The starting design was an antibody Fv directed at an iron-sulfur cluster biosynthesis protein from Actinospicaceae, and it sat on the target mainly through its CDR-H3 loop. Nothing was assayed, so every structure and every change in binding described here was a computed prediction.

Target sequence: MLALTDTAVGVIHDLTTQPGLPDGTGLRIAPQAGDNGVGPAFALSLSQAPQAADEVIETADTRVYLEPGVAQQLDDKVLDAHIDEQGEIAFLISQQQPPHTPWQGE

Starting design: VH: QVQLVQSGAEVKKPGASVKVSCKASGYSSTNYYIHWVRQAPGQGLEWVGWISPYNGKTFYAQKFRGRVTMTRDTSISTAYMELSRLRSDDTAVYYCARMYKFGSMKLNFLNPWGRGTLVTVSS VL: QAVLTQPPSVSGAPGQRVTISCTGSSSNIGAGNSVHWYQQLPGTAPKLLIYENNLRSSGVPDRFSGSKSGTSASLAITGLQAEDEADYYCQSWDDSLNRAVFGGGTQLTVL

The two are predicted to dock like this:
């Protein structure tokens, strides 16, 4: 199952709980059409409810809807977010890592 | 819940300046644009410009360049629009509205809107 | 001058269906940018009605619907009611102008 960082949860929550957006609004991740010359690309959109067979990830007021093929591709991944120097938010997808031991140094 | 609270109505003479404020309440981040949109009596919506509270960057409609200045004070969550050398056709309701900044998505709707600030320019 | 084109007015009788068109170009709607719709009741601020082409704001009845195709979008209102009498604006983003762009607005009259 796709894991979400705390930053990604916070960003998605702020986006999907704006005034006047219906309860159930979430971030939907689906395949992006076209060929960009790089690895798999995903389309992000707002959705008021899951489409049929979407995988639903839900934490409190935050929902992510995954198209079934996307859900399979992202099963071992993490969705993260970062804020660039202009204040724009970008989502990033990376590999889930095994749990760290406390001795790893930092 | 985010609300945009605007300053009160203003009456100005031609040649004067006006500064309208827009205070965001209930917000936790600065990753959005504040857009300023005006509406003359009986007319449609006219885009004036946007400001990023994050870094203060602005972008103005060509019609207003040289007369409009948008600023912000992040310590009090307030954006400002100042319009100088006022003339009678600047009489309008001036709205602020919020748009999220996303590099990964084109989510370009304006929500919420302030209630508007009437600026009347008359001699 | 408005960048997106809307009819200045439309009218219909109670219970009927009306549509409001919104025509853009390759730099805005035709670039894949979404269309949003705002309802403005007399003496009030615009209020988000439809966002991301076809998603309704909370409290908007399902007789309001939006669609987008090519460089154009449409707002449809079925079962027209007296309280639907308002001004309606479409809005998108223009990639060339790097700004929000609006339609000129449509005054809906319920006869």
């Amino acid at each position: 199952m796709l894991a979400l960082t705390d930053t990604a949860v916070g960003v998605i929550h702020d986006l999907t709980t704006q005034p006047g957006l219906p309860d159930g609004t979430g971030l939907r991740i689906a395949p992006q059409a076209g060929d960009n010359g790089v690895g798999p690309a995903f389309a992000l959109s707002l959705s008021q409810a899951p489409q049929a067979a979407d995988e639903v990830i839900e934490t409190a007021d935050t929902r992510v809807y995954l198209e079934p093929g996307v859900a399979q591709q992202l099963d071992d991944k993490v969705l993260d977010a970062h804020i660039d120097e202009q204040g724009e938010i970008a989502f990033l997808i990376s590999q889930q890592q095994p749990p760290h031991t406390p001795w790893q140094g930092e | 819940q985010v609300q945009l609270v605007q300053s009160g109505a203003e009456v100005k003479k031609p040649g004067a300046s006006v500064k309208v404020s827009c205070k965001a309440s209930g917000y936790s981040s600065t990753n959005y644009y504040i857009h300023w949109v005006r509406q003359a009596p009986g007319q449609g919506l006219e885009w004036v410009g946007w400001i990023s509270p994050y870094n203060g960057k602005t972008f103005y409609a060509q019609k207003f360049r040289g007369r409009v200045t948008m600023t912000r004070d992040t310590s009090i969550s307030t954006a400002y629009m100042e319009l100088s050398r006022l003339r009678s056709d600047d009489t309008a309701v001036y709205y602020c509205a919020r748009m999220y900044k996303f590099g990964s998505m084109k989510l370009n709707f304006l929500n919420p809107w302030g209630r508007g600030t009437l600026v009347t320019v008359s001699s | 001058q408005a960048v997106l084109t809307q009819p200045p007015s439309v009218s219909g009788a109670p219970g009927q269906r009306v549509t409001i068109s919104c025509t853009g170009s390759s730099s805005n709607i035709g670039a894949g940018n979404s269309v949003h719709w705002y309802q403005q009741l007399p003496g009030t601020a615009p209020k988000l009605l439809i966002y991301e082409n076809n998603l309704r704001s909370s409290g908007v009845p399902d007789r309001f619907s939006g669609s987008k195709s090519g460089t154009s979008a449409s707002l449809a209102i079925t079962g027209l009611q007296a309280e639907d009498e308002a001004d309606y604006y479409c809005q998108s983003w223009d990639d060339s102008l790097n700004r929000a762009v609006f339609g000129g607005g449509t005054q809906l009259t319920v006869l």

Numbering runs sequentially along each chain. Binder residues are marked heavy-chain or light-chain, and all others belong to the target.

In CDR-H3, heavy-chain Phe102, Met105 and Leu107 covered a nonpolar surface formed by helical Val11 and Leu15 and strand residues Leu27, Leu44, Leu46, Ile89 and Phe91. The loop also hydrogen-bonded to the backbone of Pro19, Gln86, Ile89 and Phe91. Heavy-chain Tyr54 lay against Glu85, Gln86 and Gly87, while the light chain met Gly20, Leu21, Leu46 and Gln48. Each round made one swap in the parent, the best design up to that point.

## Round 1: heavy-chain N111A

This round examined heavy-chain N111A, which greatly diminished predicted binding. The asparagine, late in CDR-H3, had hydrogen-bonded to the backbone of Pro19, something a methyl side chain cannot do. Loss of that anchor was a plausible cause, although the variant could not be placed reliably on the target. The asparagine stayed.

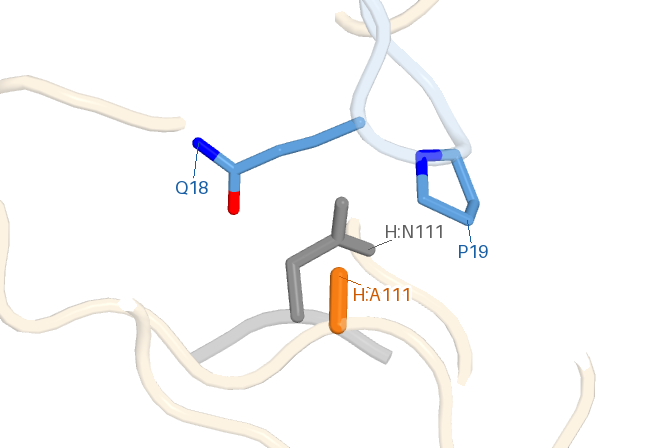
Heavy-chain N111A is shown near Gln18 and Pro19, with the old side chain gray, the new one orange and target residues blue. Each close-up shows one of several predicted models, with close polar atoms joined by dashes; the text counts only contacts that most of the models share.

## Round 2: heavy-chain K101R

With heavy-chain K101R, modelled binding held steady. The CDR-H3 lysine had rested on Glu88 and hydrogen-bonded to the Gln86 backbone. Arginine traded that bond for a salt bridge with Glu88 and a backbone bond with Ile89, while heavy-chain Ser104 lost its bond to Phe91. Gains and losses apparently cancelled, and the parent was kept.

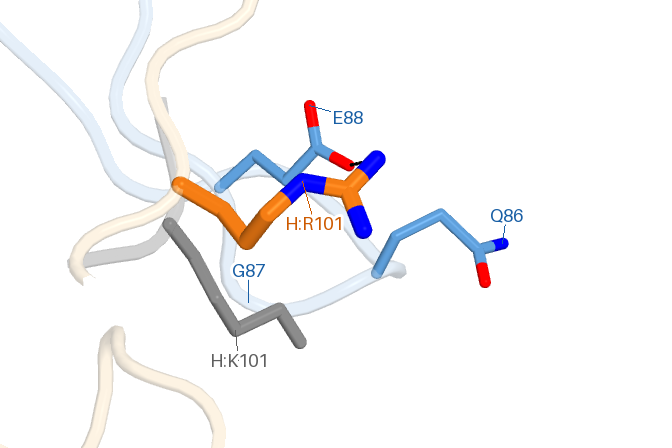
Heavy-chain K101R is shown with target Gln86, Gly87 and Glu88.

## Round 3: light-chain S58Y

The light-chain S58Y variant was predicted to bind far more loosely. The CDR-L2 serine had sat against Gly20, close enough for their backbones to hydrogen-bond. A bulky ring may have prevented this approach, but no dependable structure emerged to confirm it. The swap was dropped.

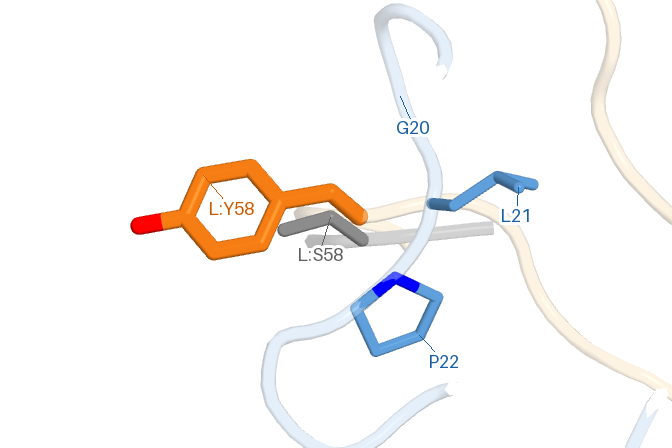
Light-chain S58Y is shown with target Gly20, Leu21 and Pro22.

## Round 4: heavy-chain G103K

Heavy-chain G103K greatly strengthened computed binding. The CDR-H3 glycine had offered only a backbone hydrogen bond with Ile89. Lysine preserved it, lay against Ala90 and formed a salt bridge with Asp84. The gain probably came from bringing a positive charge to this acidic stretch without disturbing the backbone pairing. This variant became the parent.

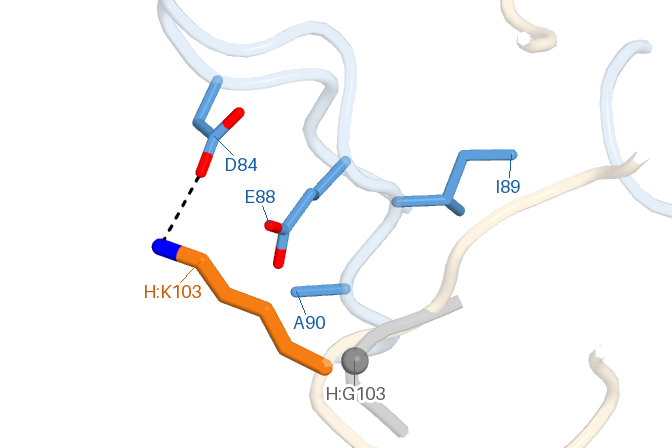
Heavy-chain G103K is shown with target Asp84, Glu88, Ile89 and Ala90.

## Round 5: light-chain Y51F

For the binder carrying light-chain Y51F, predicted association was on par with the parent. The framework tyrosine had contacted Leu21 and Leu46 and hydrogen-bonded to Gln48. Phenylalanine kept the leucine contacts and reached Pro22, but the bonds to Gln48 from this position and from light-chain Arg56 disappeared. The ring seemed to matter more than its hydroxyl. Tyrosine was retained.

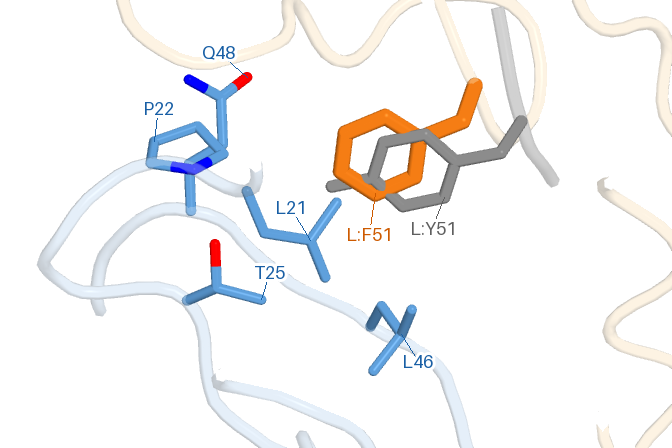
Light-chain Y51F is shown with target Leu21, Pro22, Leu46 and Gln48.

## Round 6: heavy-chain M105L

For heavy-chain M105L, the predicted outcome was essentially no change in affinity. Methionine had stretched from CDR-H3 to Leu27, Leu44 and Phe91, whereas the shorter leucine met only Leu44. Nonpolar character may have counted for more than reach. The parent stood.

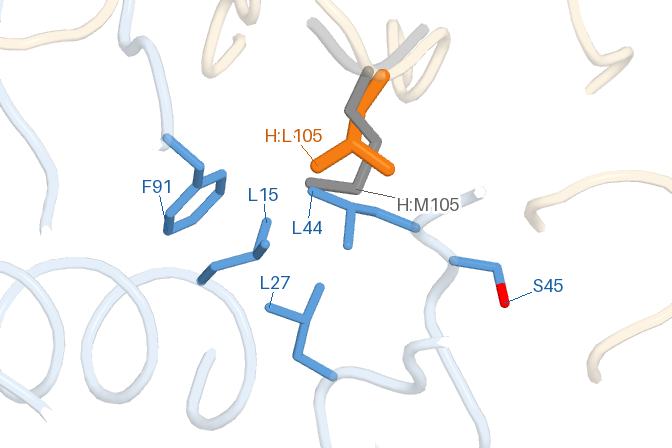
Heavy-chain M105L is shown with target Leu27, Leu44 and Phe91.

## Round 7: heavy-chain P112M

Heavy-chain P112M was examined next, and it sharply diminished modelled binding. Both residues touched Pro19, but with methionine the neighbouring heavy-chain Asn111 lost its bond to the Pro19 backbone and leaned on Gln18. Heavy-chain Asn31 also left Ile83, and light-chain Tyr51 left Leu46. Proline's rigid ring probably held the end of CDR-H3 in shape, and it was kept.

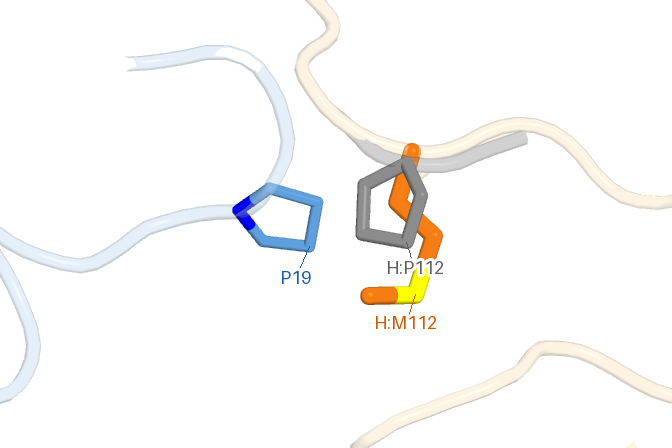
Heavy-chain P112M is shown with target Pro19.

## Round 8: heavy-chain S52N

With heavy-chain S52N, computed binding stayed level. The CDR-H2 serine had only grazed Gln86, and the longer asparagine hydrogen-bonded to its backbone. Such a bond can merely replace one to water, which might explain the lack of benefit. The swap was not carried forward.

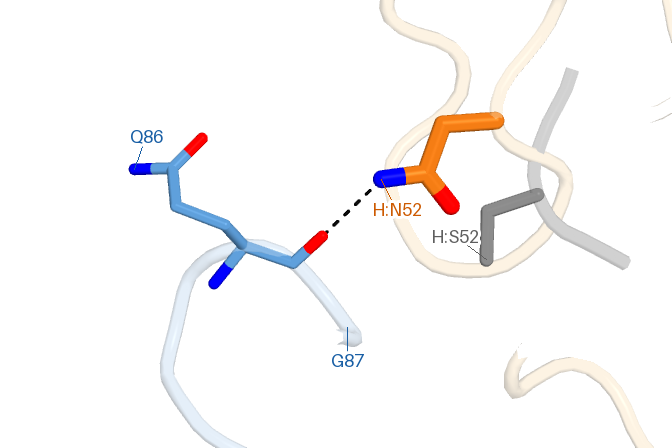
Heavy-chain S52N is shown with target Gln86 and Gly87.

## Round 9: heavy-chain F109Y

The heavy-chain F109Y variant was expected to bind more loosely than the parent. Tyrosine kept the contacts of this CDR-H3 phenylalanine with Gln18 and Leu46 and added a hydrogen bond to Gln18, so the contacts alone did not explain the decline. Partly burying a polar hydroxyl may have cost more than the bond returned. The parent was unchanged.

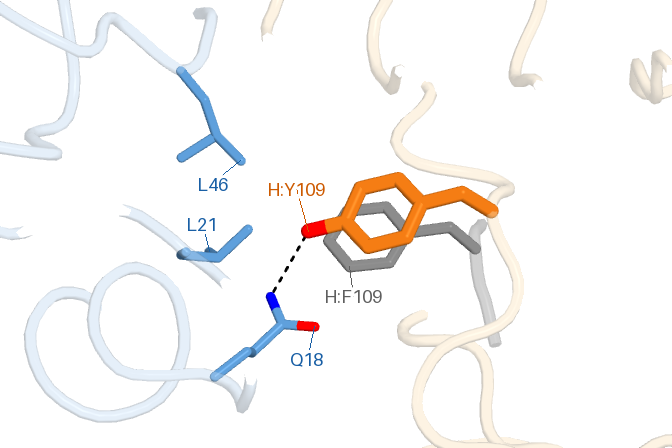
Heavy-chain F109Y is shown with target Gln18, Leu21 and Leu46.

## Round 10: heavy-chain S104N

Heavy-chain S104N strengthened predicted binding. The CDR-H3 serine had hydrogen-bonded to the backbone of Phe91. Asparagine did the same while also packing against that residue, suggesting that a somewhat larger polar side chain fitted the strand more closely. The swap joined heavy-chain G103K in the parent.

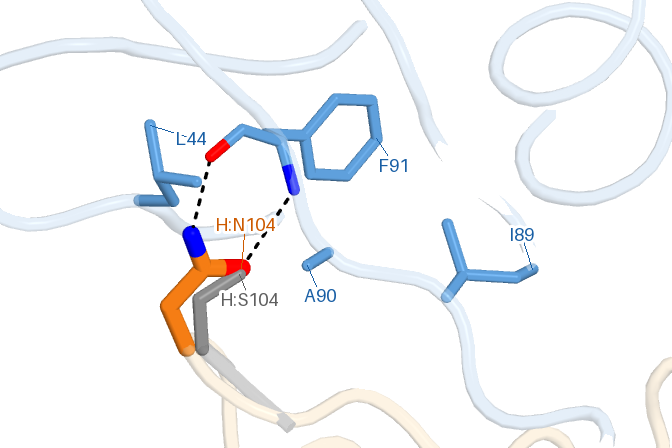
Heavy-chain S104N is shown with target Leu44, Ile89, Ala90 and Phe91.

## Round 11: heavy-chain F109L

For the binder carrying heavy-chain F109L, modelled association was favored over the parent. Phenylalanine had lain against Gln18 and Leu46, yet leucine only brushed Gln18. Elsewhere, heavy-chain Ser29 gained a hydrogen bond to Asp14, heavy-chain Pro53 reached Gly87 and heavy-chain Met105 reached Leu15. Heavy-chain Tyr27, Asn31 and Tyr100 lost touch with Asp14, Ile89 and Leu15, respectively. A smaller but still nonpolar residue may have let the loops settle more favorably. This design became the parent.

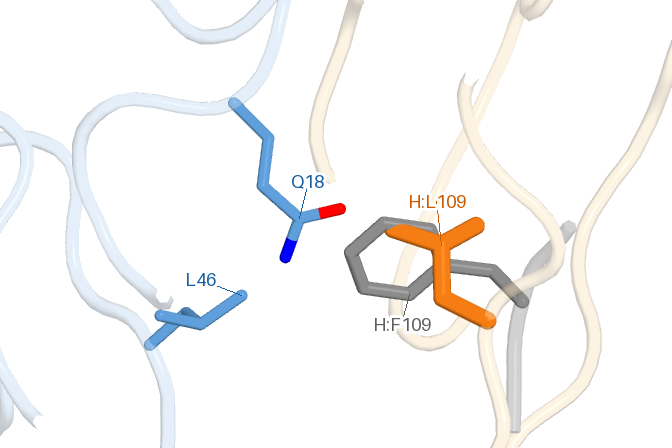
Heavy-chain F109L is shown with target Gln18 and Leu46.

## Round 12: heavy-chain K57S

For heavy-chain K57S, the prediction was no appreciable change in affinity. The CDR-H2 lysine had rested on Gln86, which serine scarcely reached. Heavy-chain Asn55 took up contact with Gln86 and perhaps compensated. Lysine remained.

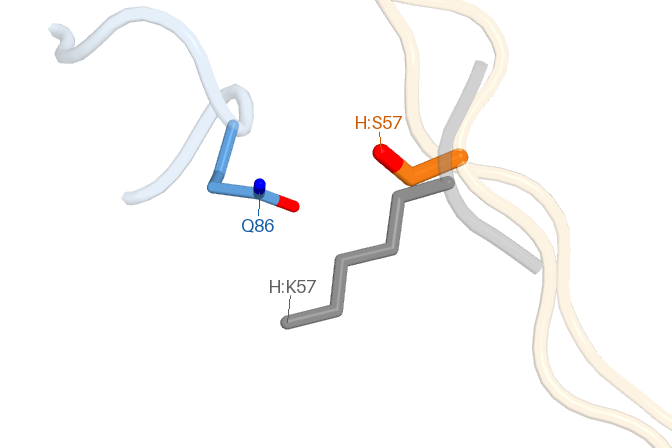
Heavy-chain K57S is shown with target Gln86.

## Round 13: heavy-chain Y100N

This round examined heavy-chain Y100N, and computed binding was largely unaffected. The CDR-H3 tyrosine had covered Asp14, Gln18 and Ile89, while asparagine made only glancing contact with Leu15 and Ile89. The contacts did not explain why losing the ring cost so little. The parent was kept.

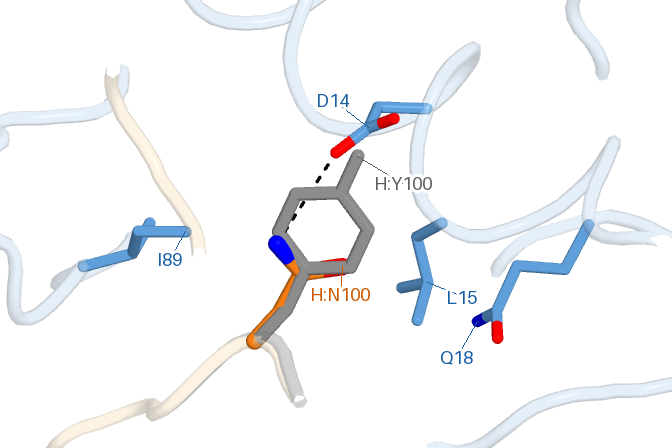
Heavy-chain Y100N is shown with target Asp14, Leu15, Gln18 and Ile89.

## Round 14: heavy-chain L109S

With heavy-chain L109S, predicted binding weakened severely. Leucine had just reached Gln18, and serine made no lasting contact. The bond from heavy-chain Ser29 to Asp14 vanished, as did the contacts of heavy-chain Pro53 with Gly87 and light-chain Tyr51 with Pro22. New interactions, including a salt bridge from heavy-chain Lys101 to Glu88, did not rescue the design. Together with the phenylalanine and tyrosine results, this suggested that moderate nonpolar bulk here supported the loop's shape. Leucine stayed.

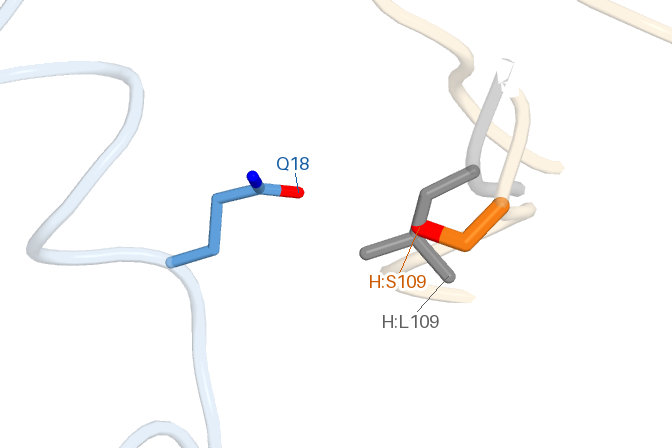
Heavy-chain L109S is shown with target Gln18.

## Round 15: heavy-chain N104Q

The heavy-chain N104Q variant was predicted to bind much like the parent. Glutamine reproduced asparagine's packing against Ala90 and Phe91 and its bond to the Phe91 backbone, although heavy-chain Tyr100 lost contact with Ile89. Either amide seemed to suit the site, and asparagine was retained.

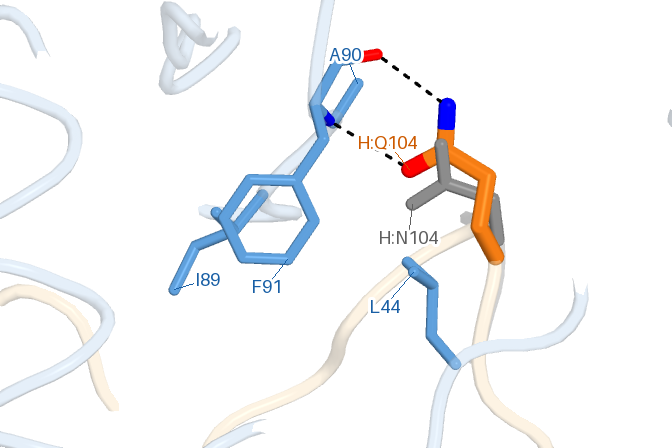
Heavy-chain N104Q is shown with target Leu44, Ile89, Ala90 and Phe91.

## Round 16: heavy-chain F102M

Heavy-chain F102M left modelled binding about as it was. Methionine met Leu15, Ile89 and Phe91, as the CDR-H3 phenylalanine had, and heavy-chain Tyr100 replaced heavy-chain Met105 against Leu15. This hydrophobic patch apparently did not require an aromatic ring. The swap was not adopted.

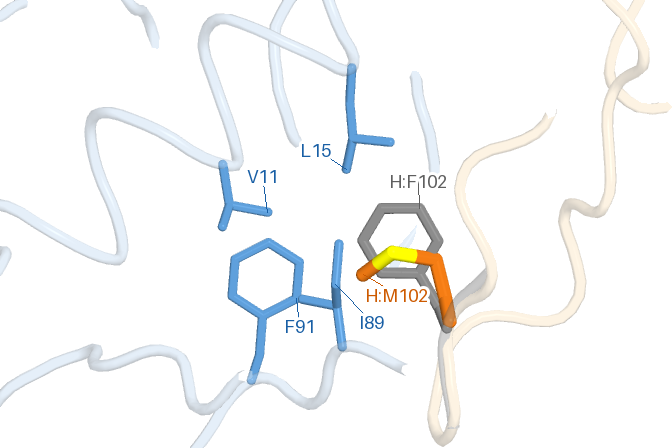
Heavy-chain F102M is shown with target Val11, Leu15, Ile89 and Phe91.

## Round 17: heavy-chain M105I

For the binder carrying heavy-chain M105I, computed association was comparable to the parent's. Methionine had touched Leu15, Leu27, Leu44 and Ser45, whereas isoleucine touched Leu44 and Phe91. As with leucine earlier, a nonpolar side chain against Leu44 appeared sufficient. Methionine was kept.

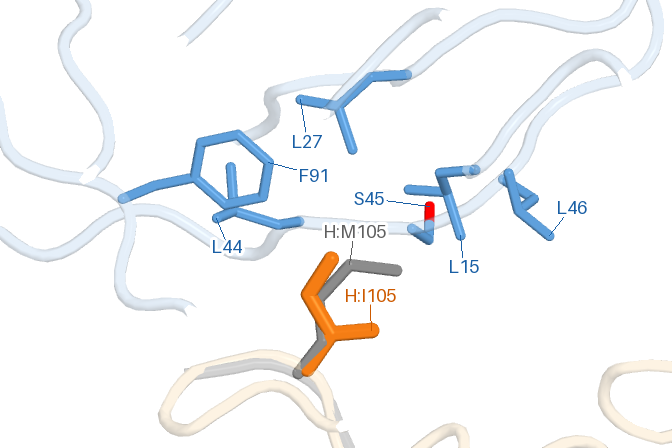
Heavy-chain M105I is shown with target Leu15, Leu27, Leu44, Ser45 and Phe91.

## The resulting design

The best design carried heavy-chain G103K, S104N and F109L. It was predicted to bind far better than the start, and its interface was modelled with confidence.

Final design: VH: QVQLVQSGAEVKKPGASVKVSCKASGYSSTNYYIHWVRQAPGQGLEWVGWISPYNGKTFYAQKFRGRVTMTRDTSISTAYMELSRLRSDDTAVYYCARMYKFKNMKLNLLNPWGRGTLVTVSS VL: QAVLTQPPSVSGAPGQRVTISCTGSSSNIGAGNSVHWYQQLPGTAPKLLIYENNLRSSGVPDRFSGSKSGTSASLAITGLQAEDEADYYCQSWDDSLNRAVFGGGTQLTVL

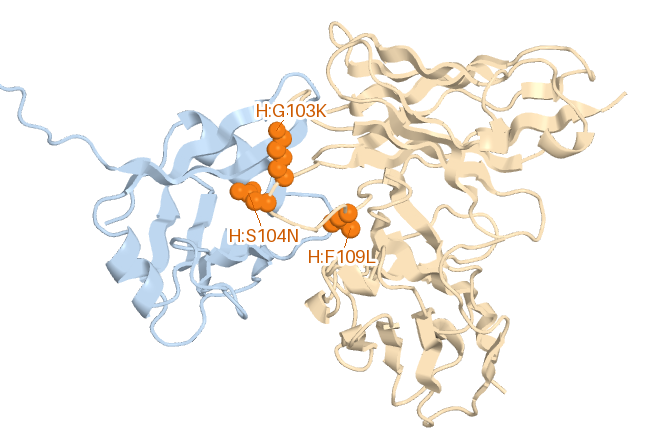
The whole final complex is shown with the target pale blue, the binder pale orange and the side chains that differ from the start as orange spheres.

The predictions favored a CDR-H3 paired with the target's backbone at Ile89, with lysine at heavy-chain position 103 reaching Asp84 and an amide at heavy-chain 104 bonding to the Phe91 backbone. Nonpolar side chains covered the adjoining hydrophobic surface, with some freedom: phenylalanine or methionine served at heavy-chain 102, and methionine, leucine or isoleucine at heavy-chain 105. At heavy-chain 109, leucine was preferred to both the aromatic residues and serine, despite hardly touching the target.

Around Pro19 and Gly20, the predictions favored keeping the hydrogen-bonding heavy-chain Asn111, the rigid heavy-chain Pro112 and the small light-chain Ser58. They argued against removing that amide, loosening that backbone or adding bulk beside Gly20. They also gave no support to adding hydrogen bonds for their own sake, since a new bond brought no predicted gain at heavy-chain 52 and accompanied a predicted loss at heavy-chain 109.